# A nanobody against a sulfur carrier subunit from Thermocladium

The target is the molybdopterin synthase sulfur carrier subunit from Thermocladium: MRIKVWFLATLFNLAGDLWINMAVPDGATINDLLQAISNIKPAVIHAVMDGERLKRDYIITVNGRDIAFLSGSMTVLREGDEVAIFPSLILS

The starting binder is a nanobody of 125 residues: QVQLVESGGGSVQAGGSLRLSCAASGRTSGILYMAWFRQAPGKERENVAVIELSGGLTYYAESVKGRFTISRDNAKNTVYLQMNSLKPEDTAVYYCAAFEFEMVPGTPYPLNEYWGQGTQVTVSS

Predicted starting complex, target first:
Amino acid sequence: MRIKVWFLATLFNLAGDLWINMAVPDGATINDLLQAISNIKPAVIHAVMDGERLKRDYIITVNGRDIAFLSGSMTVLREGDEVAIFPSLILS
Amino acid sequence: QVQLVESGGGSVQAGGSLRLSCAASGRTSGILYMAWFRQAPGKERENVAVIELSGGLTYYAESVKGRFTISRDNAKNTVYLQMNSLKPEDTAVYYCAAFEFEMVPGTPYPLNEYWGQGTQVTVSS
């Protein structure tokens, strides 16, 4: 299935892309997506992750909903979902 | 609806300069990012530069760093690409893009992408 991933605010500079399309297995979770991103954008993952956990300074949304209000890193993705990653404090 | 009108393309000798403009009109209040892309014959479209409109944060493709500058004039809803030290490898159709987000409080949601028709840049050796 295909997932569009946005790197917003300071992250697009680090990612070298405003967004990318990712192919992930059907039934993939946010955790699976983050692992897939680490293979092509490791600098982004190093910036937003502390080990296997998202740093508190960052938010991940699925179709505009923060995964903290879903199942967190175990949130299941669907075909054509839009995932955004951005710092929780997006004002400079 | 947002309309993008590009201008400033043309032919120039290597080492020369050009300035591209992209004027945005319509309902532009939700546009958070604007970008320049380019497509050379036989190649895929590639990102050249991105600007975040509220804070002015920028990104440049490695092949253009130090030579190209993206900037904005918010009063005119216009984004520019200043292209210096042009090389034949910069020959391409340059496209302006704008990315609209719906701002749910605290959480941006991607809404629409808008693209210009493109402007030709030709750099001769």
């Amino acid at each position: 299935m295909r997932i569009k991933v946005w790197f917003l605010a300071t992250l697009f500079n680090l990612a070298g892309d405003l967004w990318i399309n990712m192919a992930v297995p059907d039934g993939a979770t946010i955790n699976d997506l983050l692992q897939a991103i680490s293979n092509i954008k490791p600098a982004v993952i190093h910036a937003v992750m502390d080990g296997e956990r998202l740093k508190r300074d960052y938010i991940i949304t699925v179709n505009g909903r923060d995964i903290a209000f879903l199942s967190g890193s175990m949130t299941v993705l669907r075909e054509g979902d839009e995932v955004a990653i951005f710092p929780s404090l997006i004002l400079s | 609806q947002v309309q993008l009108v590009e201008s400033g393309g043309g032919s120039v000798q290597a080492g020369g300069s050009l300035r591209l403009s992209c004027a945005a009109s319509g309902r532009t209040s939700g546009i958070l990012y604007m970008a320049w892309f380019r497509q050379a014959p036989g190649k895929e479209r590639e990102n050249v530069a991105v600007i975040e409109l509220s804070g002015g944060l920028t990104y440049y493709a490695e092949s253009v760093k130090g030579r190209f500058t993206i900037s904005r004039d918010n009063a005119k809803n216009t984004v520019y690409l200043q292209m210096n030290s042009l090389k034949p490898e910069d020959t391409a159709v340059y496209y302006c893009a704008a990315f609209e987000f719906e701002m749910v409080p605290g959480t941006p949601y991607p809404l629409n992408e808008y693209w210009g028709q493109g402007t030709q840049v030709t750099v001769s050796s």

The site spans the target's strand residues K4, W6, T61 and F86, helical residues T10, F12 and N13, and loop residues such as L8, A9, G16, L18 and G64. The nanobody meets it with all three CDRs. Numbering runs sequentially along each chain and follows no antibody scheme.

All structures and binding effects here are computed, and none is measured. Each mutant is made from the best design so far, called the reference, and compared with it.

## CDR3 and CDR2 across the site

The first mutant, carrying F99Y and P108L in CDR3, is predicted to associate with the target more readily than the starting design. Y99 keeps the phenylalanine's contacts with the target's W6 and L18 and adds packing and a hydrogen bond with W19. L108 still lies against the target's L8 but exchanges F86 for I90. Elsewhere, the binder's T107 gains a hydrogen bond to the target's G64 backbone, while its T58 loses a backbone bond to the target's N13. Either change could supply the gain, and both enter the reference.

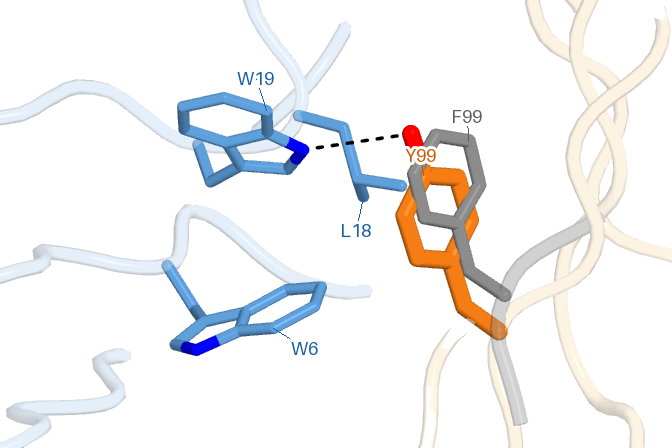
F99Y beside the target's W6, L18 and W19, with the old side chain gray, the new one orange and target residues blue. These views use one predicted model apiece and draw its polar contacts as dashes; a bond that most other predictions lack is treated as absent in the text.

The T58E mutant is set against this reference, and its predicted binding is indistinguishable. T58 only grazes the target's F12 and N13, whereas E58 restores the backbone hydrogen bond to N13. That bond needs no particular side chain, and the change is left behind.

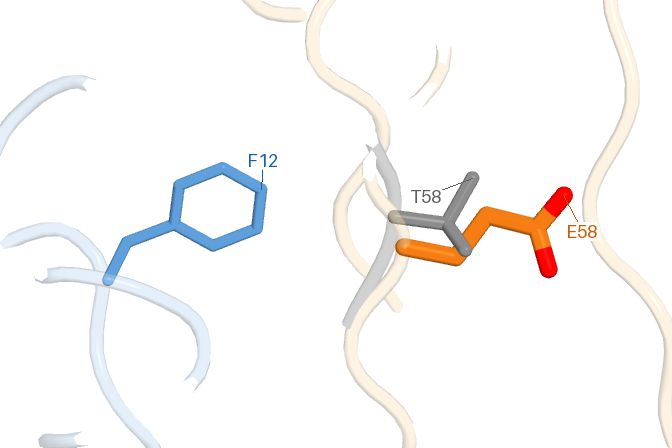
T58E near the target's F12.

With L57R and T58S, the modelled interface is likely as good as that of the reference. R57 keeps leucine's contacts with the target's T10 and F12 and adds N13, while S58 remains marginal. Arginine's flexible hydrocarbon stem can plausibly stand in for leucine. The reference stays as it is.

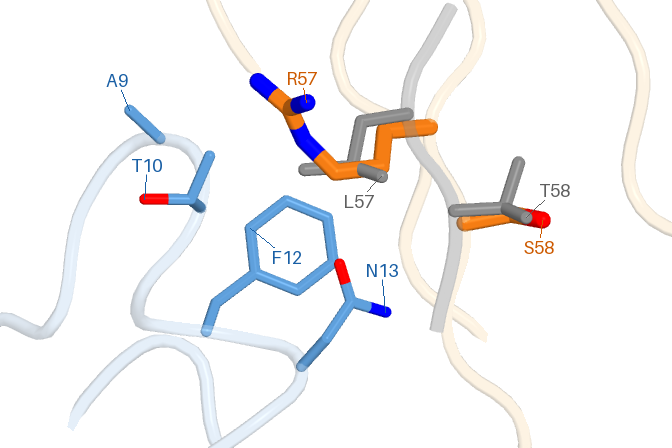
L57R and T58S with the target's A9, T10, F12 and N13.

Binding with Y59L and L108Y is predicted to worsen. L59 still touches the target's F12, N13 and G16 and adds D17, but it cannot make tyrosine's hydrogen bond to the G16 backbone. Y108 keeps the target's L8 and trades I90 for F86 and L89. Either loss may be responsible.

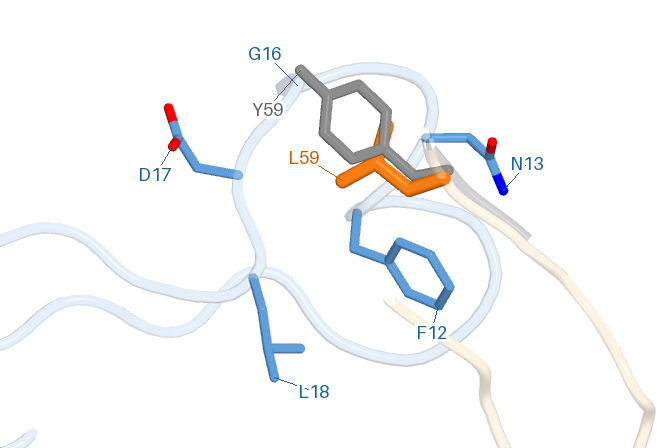
Y59L among the target's F12, N13, G16, D17 and L18.

## The nonpolar surface from W6 to F12

The F101E mutant is expected to associate far less readily than the reference. F101 rests on the target's W6 and L8, whereas glutamate finds no lasting contact. The binder's Y33 also loses the target's L8, and new contacts from its L108 and L111 do not compensate. A carboxylate is costly to strip of water, which probably makes it a poor partner for this nonpolar patch.

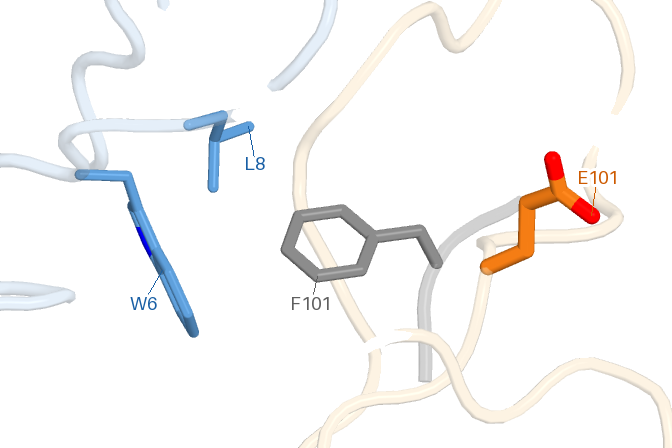
F101E beside the target's W6 and L8.

Set against the reference, L57D proves inferior in predicted binding. Leucine covers the target's T10 and F12, and aspartate holds on to neither. Since arginine is tolerated here, the likely fault is a short, negatively charged side chain with little hydrocarbon to offer.

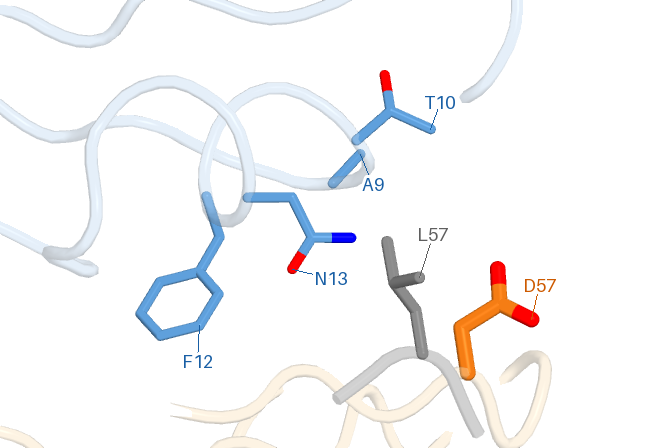
L57D with the target's A9, T10, F12 and N13.

For E52R with Y59E, the modelled interface is likely far worse than that of the reference. Both original residues lie against the target's F12, and Y59 also hydrogen-bonds to the G16 backbone. The mutant cannot be placed reliably on the target, so its contacts are unknown and neither change can be singled out.

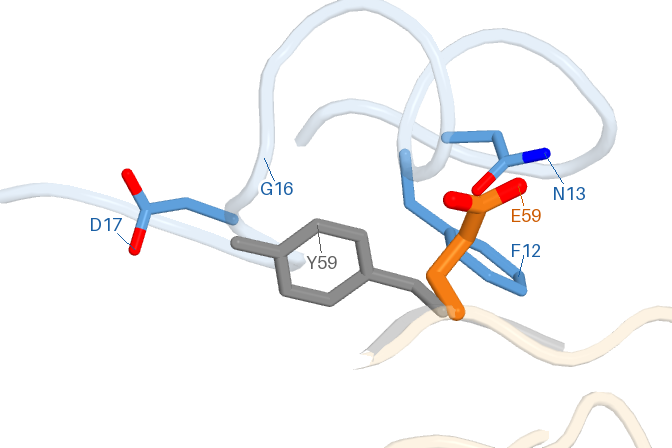
Y59E, with the mutant laid onto the reference pose, near the target's F12, N13, G16 and D17.

Binding with Y33L and Y109K is predicted to worsen greatly. Y33, in CDR1, spans the target's L8, F12 and L18 and hydrogen-bonds to the A9 backbone. Leucine loses that bond and merely brushes W6, L8 and L18. K109 keeps the target's G64 but drops N63. CDR2 also appears to shift, as the binder's E52 and L57 leave the target's F12.

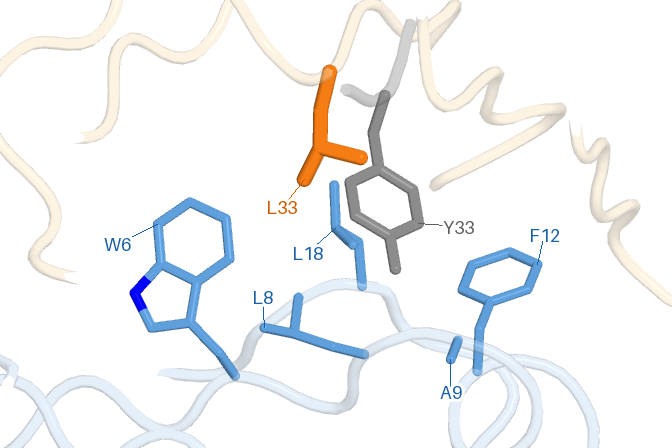
Y33L amid the target's W6, L8, A9, F12 and L18.

## The contacts at positions 57, 99 and 108

The mutant pairing L57D with the reversion Y99F is predicted to associate less readily than the reference. D57 gives up the target's T10 and scarcely reaches F12. F99 keeps the target's W6, L18 and W19 but loses the hydrogen bond to W19. L57D is unfavorable by itself, so this pair does not establish what the hydroxyl is worth.

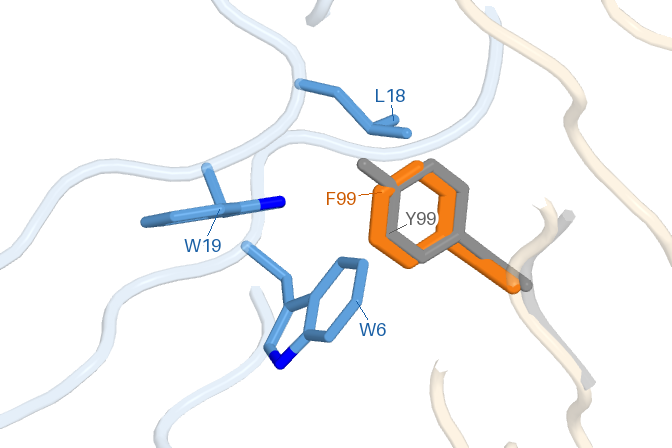
Y99F beside the target's W6, L18 and W19.

When L57P with Y99N is compared with the reference, its computed binding is far inferior. No dependable binding geometry emerges. Proline may distort CDR2 where leucine meets the target's T10 and F12, and asparagine has no ring to lay against W6, L18 and W19, but both explanations are conjecture.

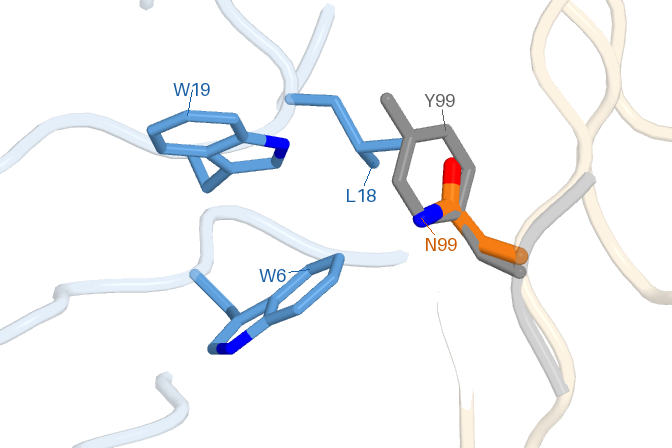
Y99N with the target's W6, L18 and W19.

The modelled interface of L108F is likely worse than that of the reference. Like the tyrosine tried earlier, phenylalanine keeps the target's L8 but contacts F86 in place of I90. This single change suggests that a branched aliphatic side chain fits against I90 better than a flat ring does.

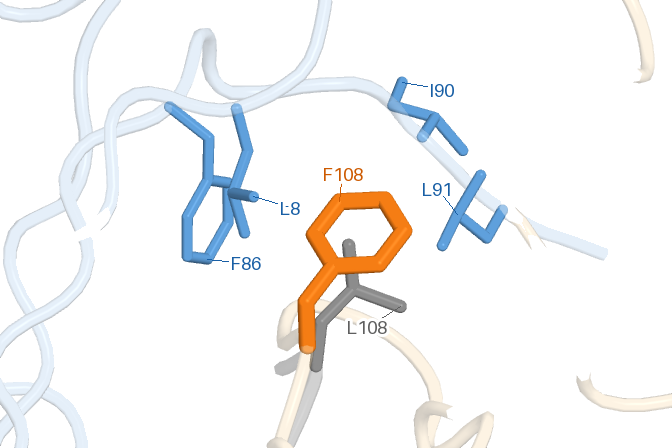
L108F among the target's L8, F86, I90 and L91.

Binding with L57F is expected to worsen sharply. The ring loses leucine's contact with the target's T10 and hardly meets F12, and the binder's Y59 loses the target's N13. Hydrophobicity alone is evidently not enough: leucine and arginine can probably bend into a space that a rigid ring cannot.

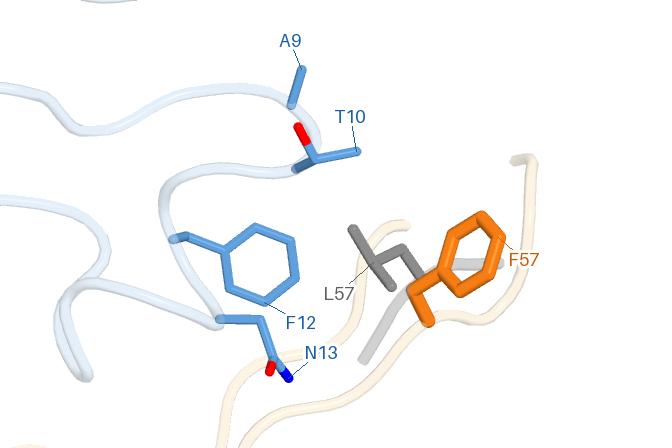
L57F with the target's A9, T10, F12 and N13.

## CDR1 and the CDR3 loop

The mutant with Y33F and T107S is predicted to associate far less readily than the reference. F33 retains the target's L8, F12 and L18 but has no hydroxyl for the A9 backbone. S107 keeps its hydrogen bond to the target's G64 but no longer packs there, and the binder's E52 leaves the target's F12. The missing hydroxyl is a plausible cause, although threonine's methyl group is lost with it.

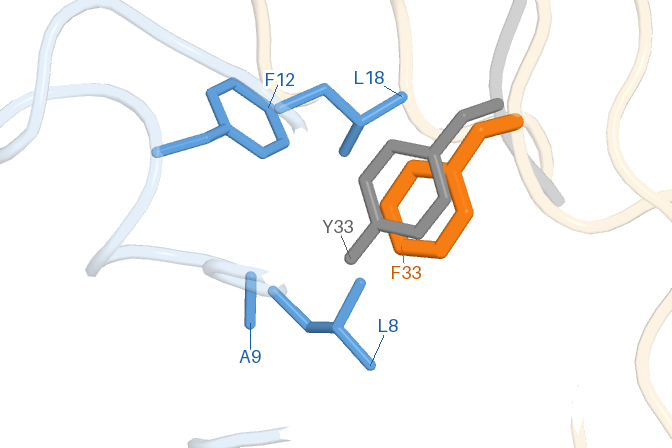
Y33F beside the target's L8, A9, F12 and L18.

Y109K alone is set against the reference, and its predicted binding is superior. Tyrosine touches the target's N63 and G64 and lysine only G64, while the binder's T58 regains its backbone bond to the target's N13. These contacts do not readily explain the gain. The result does point to Y33L as the harmful change in the earlier pair. K109 joins the reference.

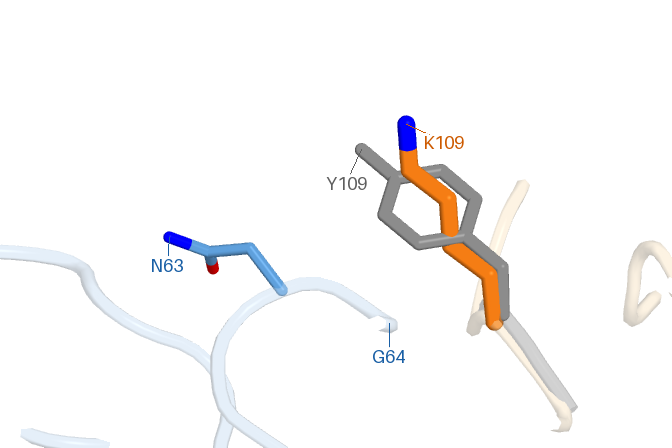
Y109K next to the target's N63 and G64.

With M103R and V104L, the modelled interface is likely better than that of the new reference. Neither original residue has a persistent target contact, nor does L104, but R103 hydrogen-bonds to the backbone of the target's I90. Arginine's long reach and hydrogen-bond donors suit that role, though its share of the gain is not isolated. Both changes are carried forward.

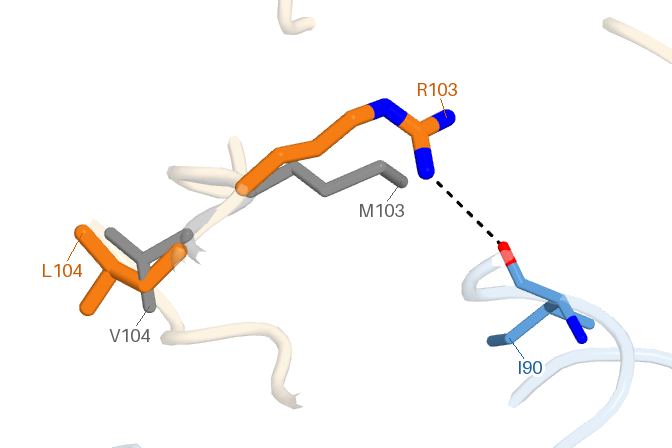
M103R and V104L with the target's I90.

Binding with Y33M and V50W is predicted to worsen markedly. M33 keeps none of tyrosine's contacts with the target's L8, A9, F12 and L18. W50 touches the target's F12 and L18, as valine does in this reference, so its bulk adds no new partner and may crowd position 33.

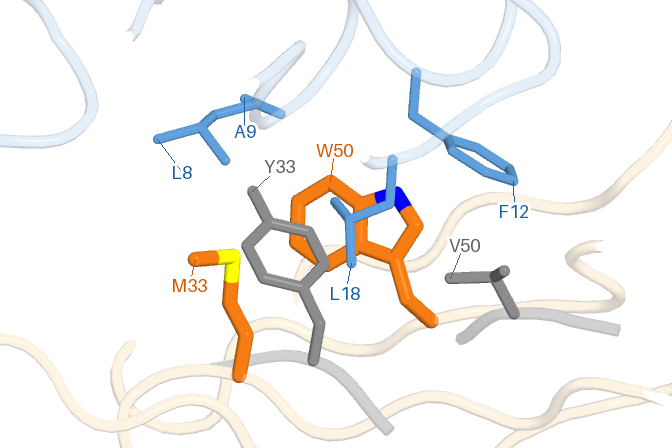
Y33M and V50W with the target's L8, A9, F12 and L18.

The mutant combining Y33L and L108M is expected to associate far less readily than the reference. L33 only skims the target's L8 and L18 and loses the A9 bond, while M108 moves from I90 to L91. The binder's E52 and L57 again leave the target's F12. This repeated shift suggests that Y33 helps seat CDR2, though M108 may add to the loss.

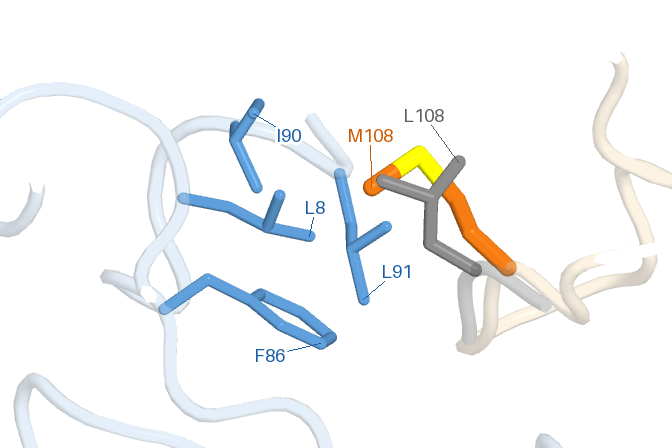
L108M among the target's L8, F86, I90 and L91.

## The whole interface

The best design carries F99Y, M103R, V104L, P108L and Y109K, all in CDR3. Its interface is modelled with confidence, and it is predicted to bind far better than the starting nanobody.

Its sequence is: QVQLVESGGGSVQAGGSLRLSCAASGRTSGILYMAWFRQAPGKERENVAVIELSGGLTYYAESVKGRFTISRDNAKNTVYLQMNSLKPEDTAVYYCAAYEFERLPGTLKPLNEYWGQGTQVTVSS

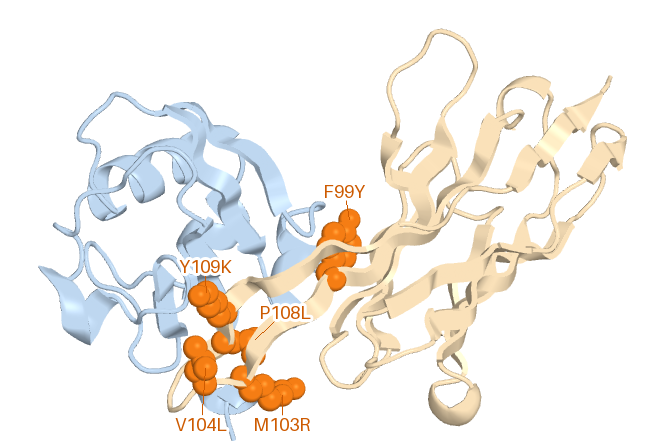
The final complex, with the target pale blue, the binder pale orange and the side chains that differ from the start as orange spheres.

The predictions favor aromatic cover for the target's nonpolar surface: the binder's F101 over W6 and L8, Y99 against W6, L18 and W19, and Y33 across L8, F12 and L18. Every mutant lacking Y33 fares far worse, although each carries a second change. Leucine suits position 108, against the target's I90, and position 57, against T10 and F12, where arginine is also tolerated.

Around this core, the favored design hydrogen-bonds to the target's backbone, with Y33 reaching A9, T107 reaching G64 and R103 reaching I90. It also retains E52 and Y59 beside the target's F12, and the untested salt bridge from E113 to the target's K4. Lysine is preferred to tyrosine at 109, and position 58 appears permissive. The predictions argue against acidic side chains at 57 and 101, aromatic rings at 57 and 108, and giving up the tyrosine at 33.